Researcher: The target is a bacterial DUF1844 domain-containing protein: MFSKAEETASEDKSEDKKASSEDKTKKSDKSRKSEPRLPEINFPTFIFSLHSSVLMQLGLIEDPVSGKNMKNLPAAKQTIDILGMLEEKTRGNLTNEEENMLKNILYDLRIMYVKEKGI

The starting nanobody, numbered sequentially along its chain, is: EVQLVESGGGLVQPGGSLRLSCAASGFSLRYYGMSWVRQAPGKGLEWIGTIYPVNYLEYNPSLKSLVTISRDNSKNTLYLQMNSLRAEDTATYYCAASIYLLEDLPVLTKDYWGQGTTVTVSS

Predicted structure:
């Protein structure tokens, strides 16, 4: 995935994504998949990885690799609690955008969890 | 299966405006990082910006004043609004969907790309 701190990497990523590269030569494809890759990691992208994990654990999206939904409500609860702990431990140390993102993600995931639990 | 189809490209005069669309199917785009990327003829890829879940937005700083990324979750469609277009904005524009995955240890991303739509800015 491209990231914006990587505008220099955008040039490289013009090769990664290059993107490179290979993708351009395959423009005849109607849509293209790529292999999973290691992204540059920062606080928002780490939070989005936990968000995706909860969605899969709630059965709301399929595992992109296997294509299957694998509900695990206890794991979803734990991951939501981890996000809550991160909100508390980072209080006062996030940008406004990061703080709003995490607050909104927790709100949405908590509602989704209650709906999937059925209580 | 995941598909992304861009549309809305074409010829536009300098100073004009254009809105591109990217229709997604096979997944709900609200849960993905959705990006616009462009490639001018003979040049490499240039990232324009990404909209993440809960409307967290990031833009290429050099393009931020010229573009607006948005989405309509009910239509499962991503948009790129471009204003004050210049000849150097001539490019093929691609949308991409990315999801961040936490495996046992490393965070990974899986990306999906559309085929692109071409924008030509000339008088």

Modeller: All structures and binding effects here are computed, with nothing measured in an assay.

Researcher: What comes of Tyr100 to Glu and Leu101 to Tyr, in the binder's CDR3?

Modeller: Predicted binding is about unchanged, so the start remains the reference. Glu100 gives up the ring's contacts with target Met1, Pro39, Thr45 and Phe48, while Tyr101 adds target Met56 and Val65. The loss and gain may cancel.

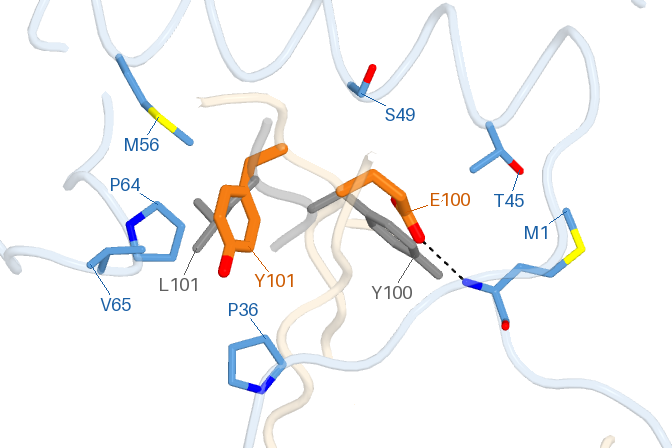
Tyr100 to Glu and Leu101 to Tyr, old side chains gray and new orange, with target residues including Thr45 and Met56 in blue. Throughout, dashed lines are the polar contacts of just the one model drawn; the description keeps to bonds found in a majority of the models.

Researcher: And Pro53 to Leu in CDR2, with Thr109 to Val in CDR3?

Modeller: They come out level in the prediction. Leu53 reaches target Ile105, and Val109 preserves threonine's contacts, but the binder moves and loses backbone hydrogen bonds to target Arg32 and Ser34.

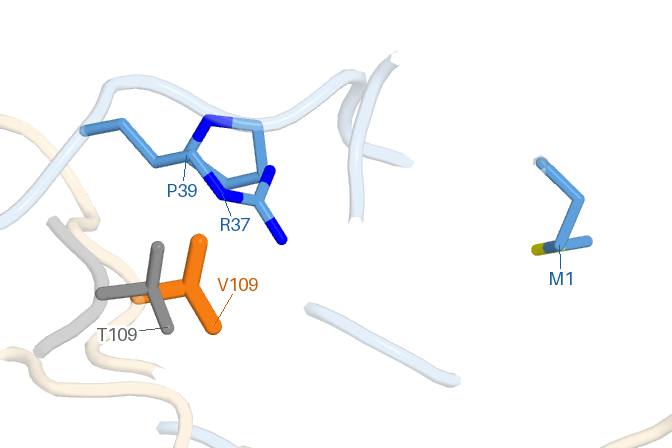
Thr109 to Val beside target Arg37 and Pro39.

Researcher: What about Tyr52 to Asn in CDR2, with Leu101 to Phe?

Modeller: That is predicted to diminish binding sharply. The binder cannot be placed reliably, so its new contacts are unknown. Tyr52 lies against target Phe48 in the reference, and small, polar asparagine may suit that ring poorly, though neither mutation is isolated.

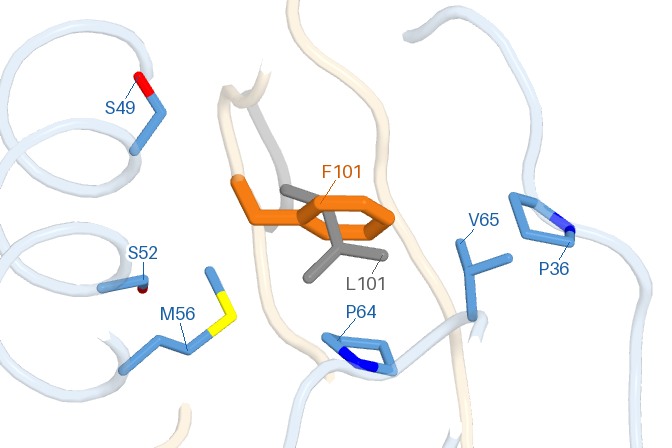
Leu101 to Phe with target Met56, Pro64 and Val65.

Researcher: How does Leu101 to Ile fare?

Modeller: It is predicted to boost binding and becomes the reference. Both side chains meet target Pro64, but neighbouring binder Leu102 gains a backbone hydrogen bond to target Ser53. Isoleucine's branching near the backbone may settle the loop differently.

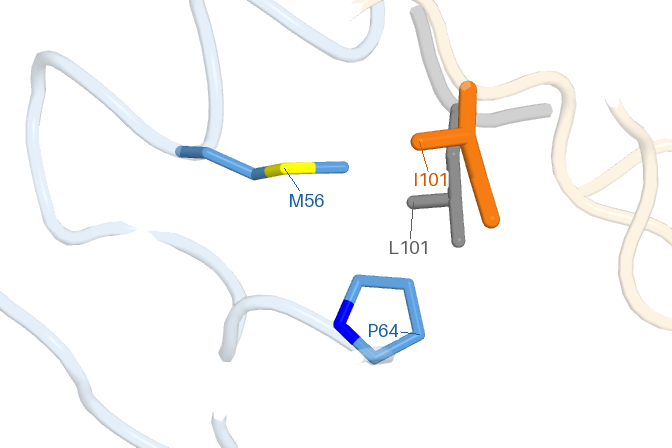
Leu101 to Ile near target Met56 and Pro64.

Researcher: Next, Leu108 to Thr and Thr109 to Val, both in CDR3?

Modeller: The pair comes out ahead in the prediction and is kept. Thr108 trades target Pro36 and Leu38 for Arg37. Val109 retains the backbone bond to that arginine and adds packing against it, plausibly suiting its hydrocarbon stem. Either mutation could be responsible.

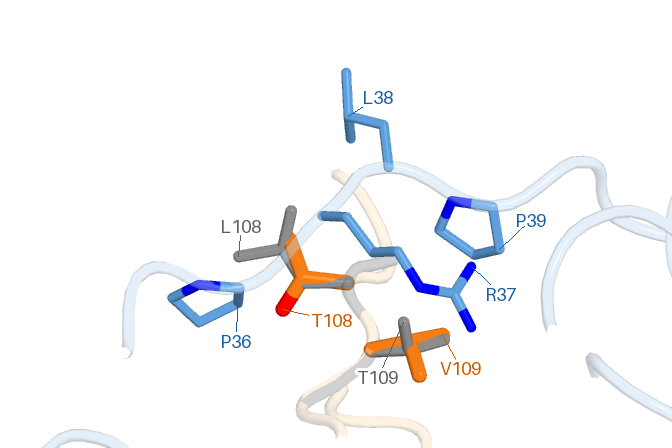
Leu108 to Thr and Thr109 to Val along target Pro36 through Pro39, with the old binder laid onto the new pose.

Researcher: What does Tyr52 to Phe do?

Modeller: Predicted binding holds steady, and the reference stays. Either ring rests against target Phe48, suggesting the hydroxyl contributes little.

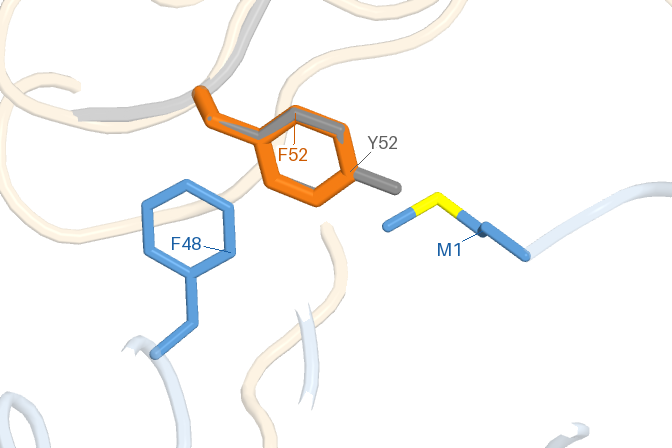
Tyr52 to Phe near target Met1 and Phe48, with the old binder overlaid on the new pose.

Researcher: And Val54 to Ala in CDR2, with Thr108 to Val and Tyr112 to Phe in CDR3?

Modeller: This round comes out behind in the prediction. Val54 covers Met101, Asn104 and Ile105 on a target helix, whereas alanine reaches only the methionine. Val108 moves to target Pro36, Phe112 finds no lasting partner, and binder Tyr100 loses its backbone bond to target Ser52. Thinner helix coverage is one plausible cause.

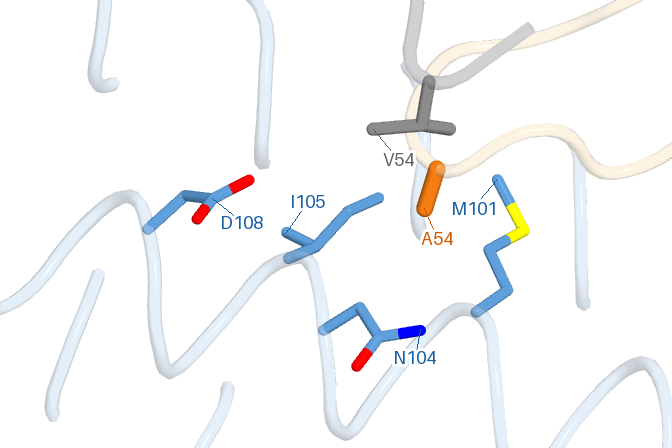
Val54 to Ala facing target Met101, Asn104 and Ile105.

Researcher: What of Tyr56 to Glu in CDR2, with Asp111 to Gly and Tyr112 to Arg in CDR3?

Modeller: They fall far behind in the prediction, leaving no trustworthy placement. In the reference, Tyr56 lies against target Pro44, Phe48, Glu97 and Met101, a largely nonpolar patch whose acid could repel glutamate. Glycine also cannot keep Asp111's salt bridge to target Arg37, while Tyr112 has little contact to lose.

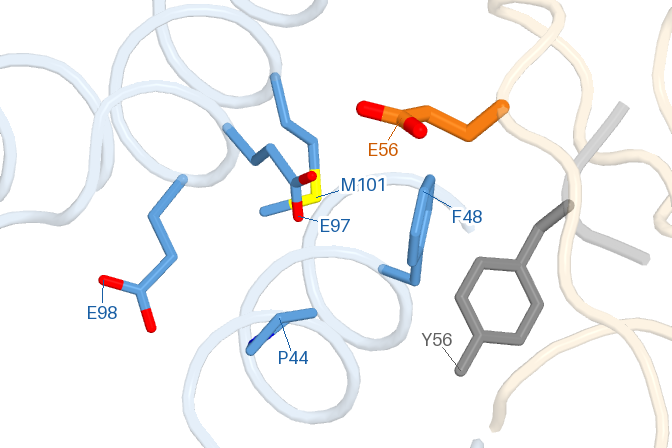
Tyr56 to Glu among target Pro44, Phe48, Glu97 and Met101.

Researcher: How about Thr108 to Ser with Val109 to Leu?

Modeller: Together they are predicted to diminish binding. Serine only grazes target Arg37, where threonine sits closely, and Leu109 keeps valine's partners. Looser packing at binder position 108 may be the cost, though leucine's bulk could also matter.

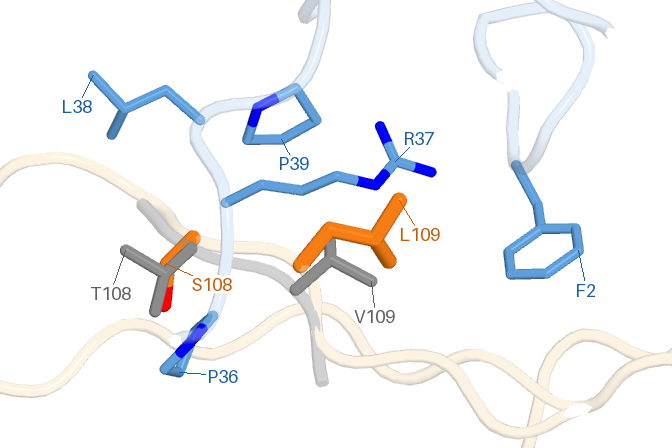
Thr108 to Ser and Val109 to Leu beside target Pro36 through Pro39.

Researcher: Then Pro106 to Val and Thr108 to Leu, in the same loop?

Modeller: These are predicted to boost binding, and both carry forward. Leu108 regains target Pro36 and Leu38, Val106 touches that target leucine less than proline does, and binder Val107 adds target Pro39. The loop may fit this nonpolar stretch better, but an earlier winning pair removes Leu108, so its value may depend on its neighbours.

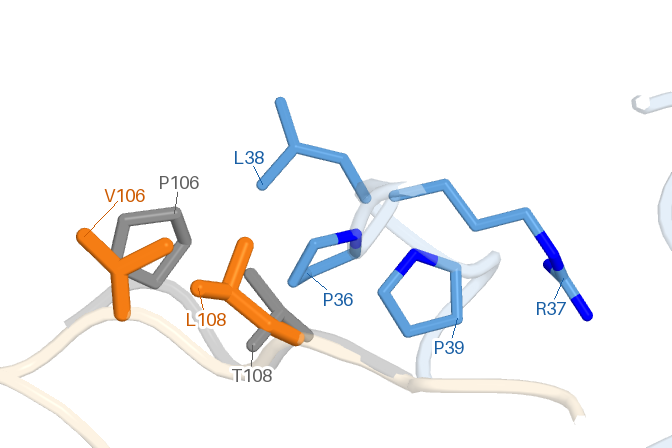
Pro106 to Val and Thr108 to Leu near target Pro36 and Leu38, with the old binder superimposed on the new pose.

Researcher: What follows from Thr50 to Arg in CDR2, with Ile101 to Leu?

Modeller: The variant comes out behind in the prediction. Arg50 loses threonine's faint contact with target Ser3, and Leu101 still meets target Pro64. The contacts explain little, though the result fits the earlier preference for isoleucine.

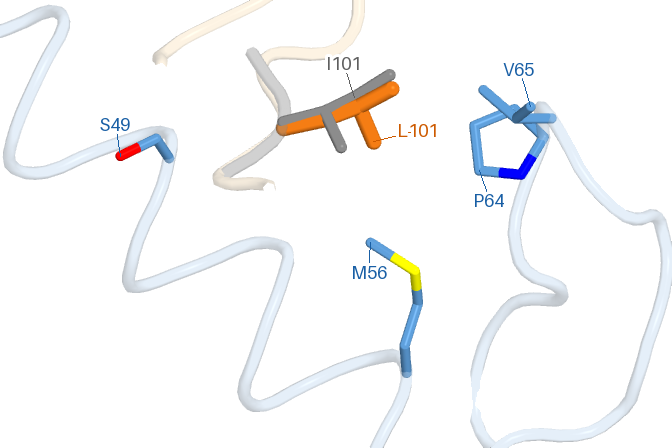
Ile101 to Leu near target Met56 and Pro64.

Researcher: And Tyr52 to Met, Tyr100 to Ser and Val109 to Tyr?

Modeller: The combination is predicted to diminish binding. Met52 and Tyr109 keep their predecessors' partners, but Ser100 loses target Pro39, Thr45 and Phe48. Its backbone bond to target Ser52 survives, so the missing ring is a likely contributor.

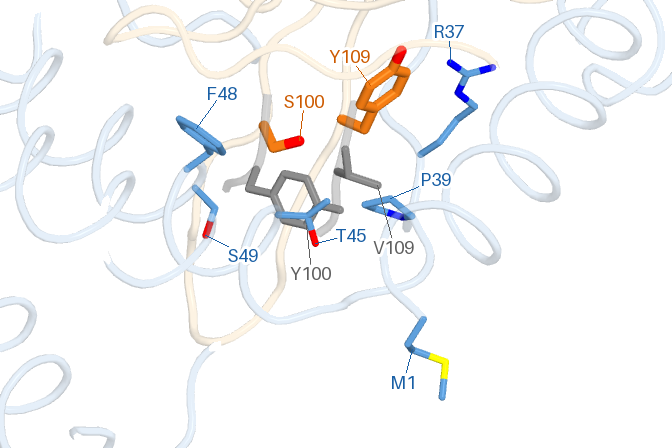
Tyr100 to Ser and Val109 to Tyr with target Arg37, Pro39, Thr45 and Phe48.

Researcher: What about Tyr31 to Phe and Ser35 to Arg in CDR1, with Glu58 to Leu in CDR2?

Modeller: The prediction is roughly a tie, so none is kept. Phe31 still covers target Leu55, Ile61 and Met112, and Leu58 gains target Phe2. Arg35 forms a salt bridge with target Asp12 but approaches target Arg37, so repulsion may offset attraction.

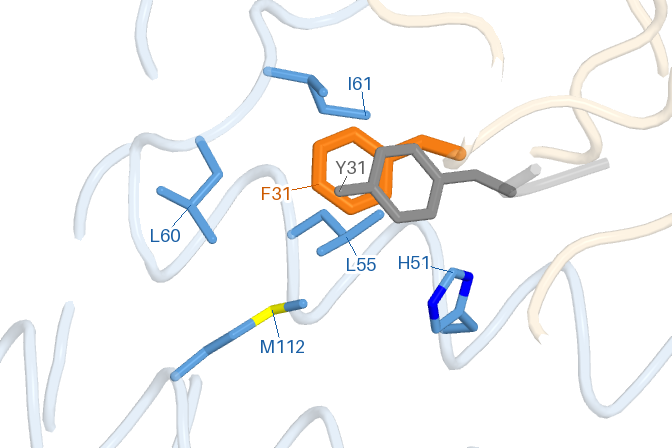
Tyr31 to Phe against target Leu55, Ile61 and Met112.

Researcher: How do Tyr52 to Phe, Ile101 to Phe and, also in CDR3, Glu103 to Asp fare?

Modeller: They come out ahead in the prediction and form the new reference. Phe101 extends beyond target Pro64 to Pro36, Met56 and Val65, nonpolar partners suited to a broad ring. Phe52 adds target Met1, while Asp103 makes no stable contact. Since Tyr52 to Phe alone is neutral in an earlier round, Phe101 is the likeliest contributor, though it is not isolated.

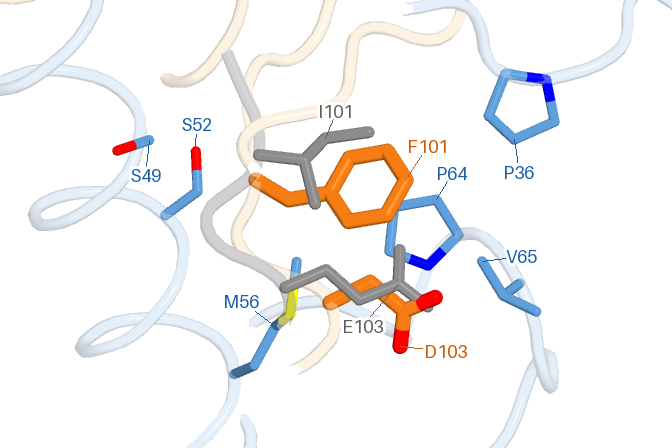
Ile101 to Phe and Glu103 to Asp with target Pro36, Met56, Pro64 and Val65.

Researcher: Next, Val106 to Ile, Leu108 to Gln and Lys110 to Trp, all in CDR3?

Modeller: That set is predicted to diminish binding. Ile106 stays peripheral, and polar Gln108 loses target Leu38. Trp110 gains target Lys33 but drops lysine's hydrogen bond to the target's Pro64 backbone, while binder Phe101 loses target Pro36. Any of these losses could count.

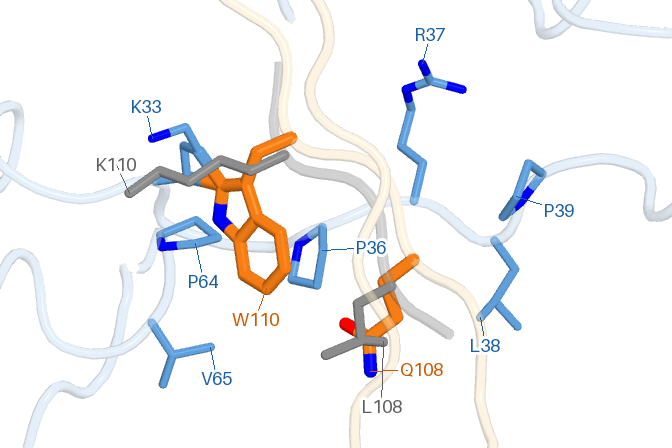
Leu108 to Gln and Lys110 to Trp near target Lys33, Leu38 and Pro64.

Researcher: And Phe52 to Tyr with Asp111 to Glu?

Modeller: Predicted binding is much the same, and the reference stands. Tyr52 keeps target Phe48 while losing Met1. Glu111 preserves the salt bridge to target Arg37 and the backbone bond to Ser34, suggesting either acid serves.

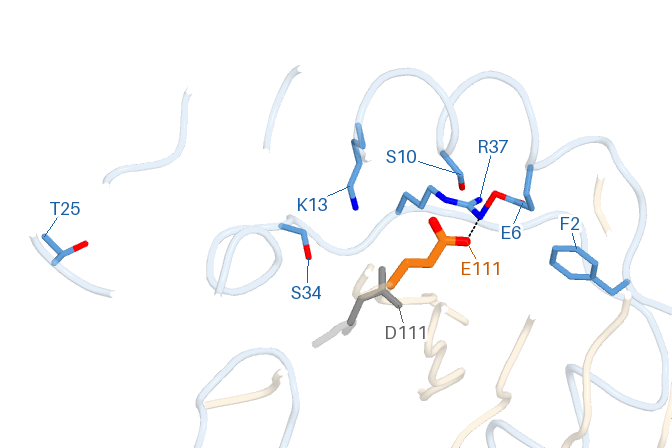
Asp111 to Glu beside target Ser34 and Arg37.

Researcher: What happens with Tyr100 to His and Phe101 to Leu?

Modeller: They come out behind in the prediction. His100 loses target Pro39, Leu101 retains only target Pro64, and binder Lys110 lets go of that proline. The smaller side chains probably cover too little nonpolar surface.

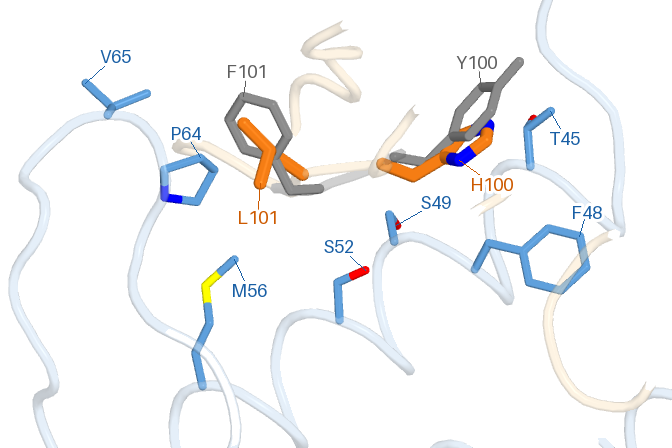
Tyr100 to His and Phe101 to Leu with target Phe48, Met56 and Pro64.

Researcher: And Ala96 to Lys with Val106 to Ala, in CDR3?

Modeller: They draw level in the prediction and are not kept. Lys96 loses alanine's contact with target Phe2, and Ala106, like valine, only brushes target Leu38. Neither contact seems decisive.

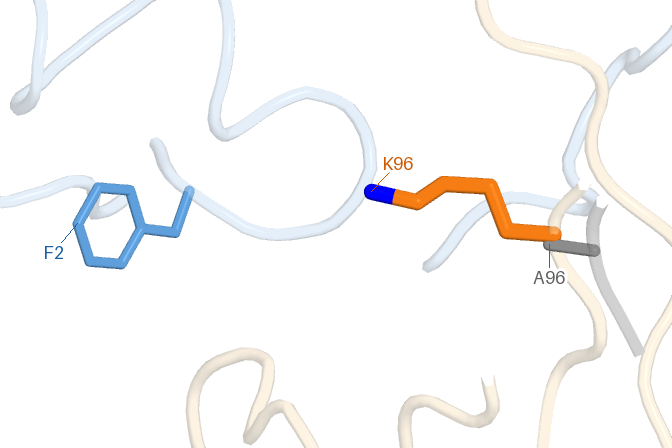
Ala96 to Lys near target Phe2.

Researcher: Which design is best overall?

Modeller: The one carrying Tyr52 to Phe, Leu101 to Phe, Glu103 to Asp, Pro106 to Val and Thr109 to Val. It comes out far ahead of the start in the prediction, with a confidently modelled interface: EVQLVESGGGLVQPGGSLRLSCAASGFSLRYYGMSWVRQAPGKGLEWIGTIFPVNYLEYNPSLKSLVTISRDNSKNTLYLQMNSLRAEDTATYYCAASIYFLDDLVVLVKDYWGQGTTVTVSS

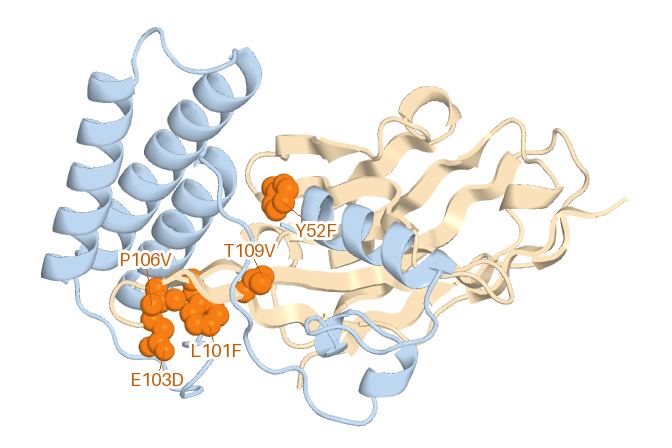
The whole final complex, target pale blue and binder pale orange, with side chains that differ from the start as orange spheres.

Researcher: What does this target want from a binder?

Modeller: The predictions favor aromatic rings at binder positions 52, 56 and 100, gathered around target Phe48. At binder position 101, isoleucine beats leucine, and the best design uses phenylalanine to span target Pro36, Met56, Pro64 and Val65. Binder Val54 covers the helix at target Met101 and Ile105, while tyrosine or phenylalanine at binder position 31 covers target Leu55, Ile61 and Met112.

Along the target loop from Pro36 to Pro39, they favor the binder's nonpolar Val107, Leu108 and Val109, with a backbone bond to target Arg37. An acid at binder position 111 pairs with that arginine, and binder Lys110 bonds to the target's Pro64 backbone.

They argue against small or polar replacements for the central rings, trimming Val54, and removing the acid at 111. Those warnings come from combined mutations, so each position's share remains an inference.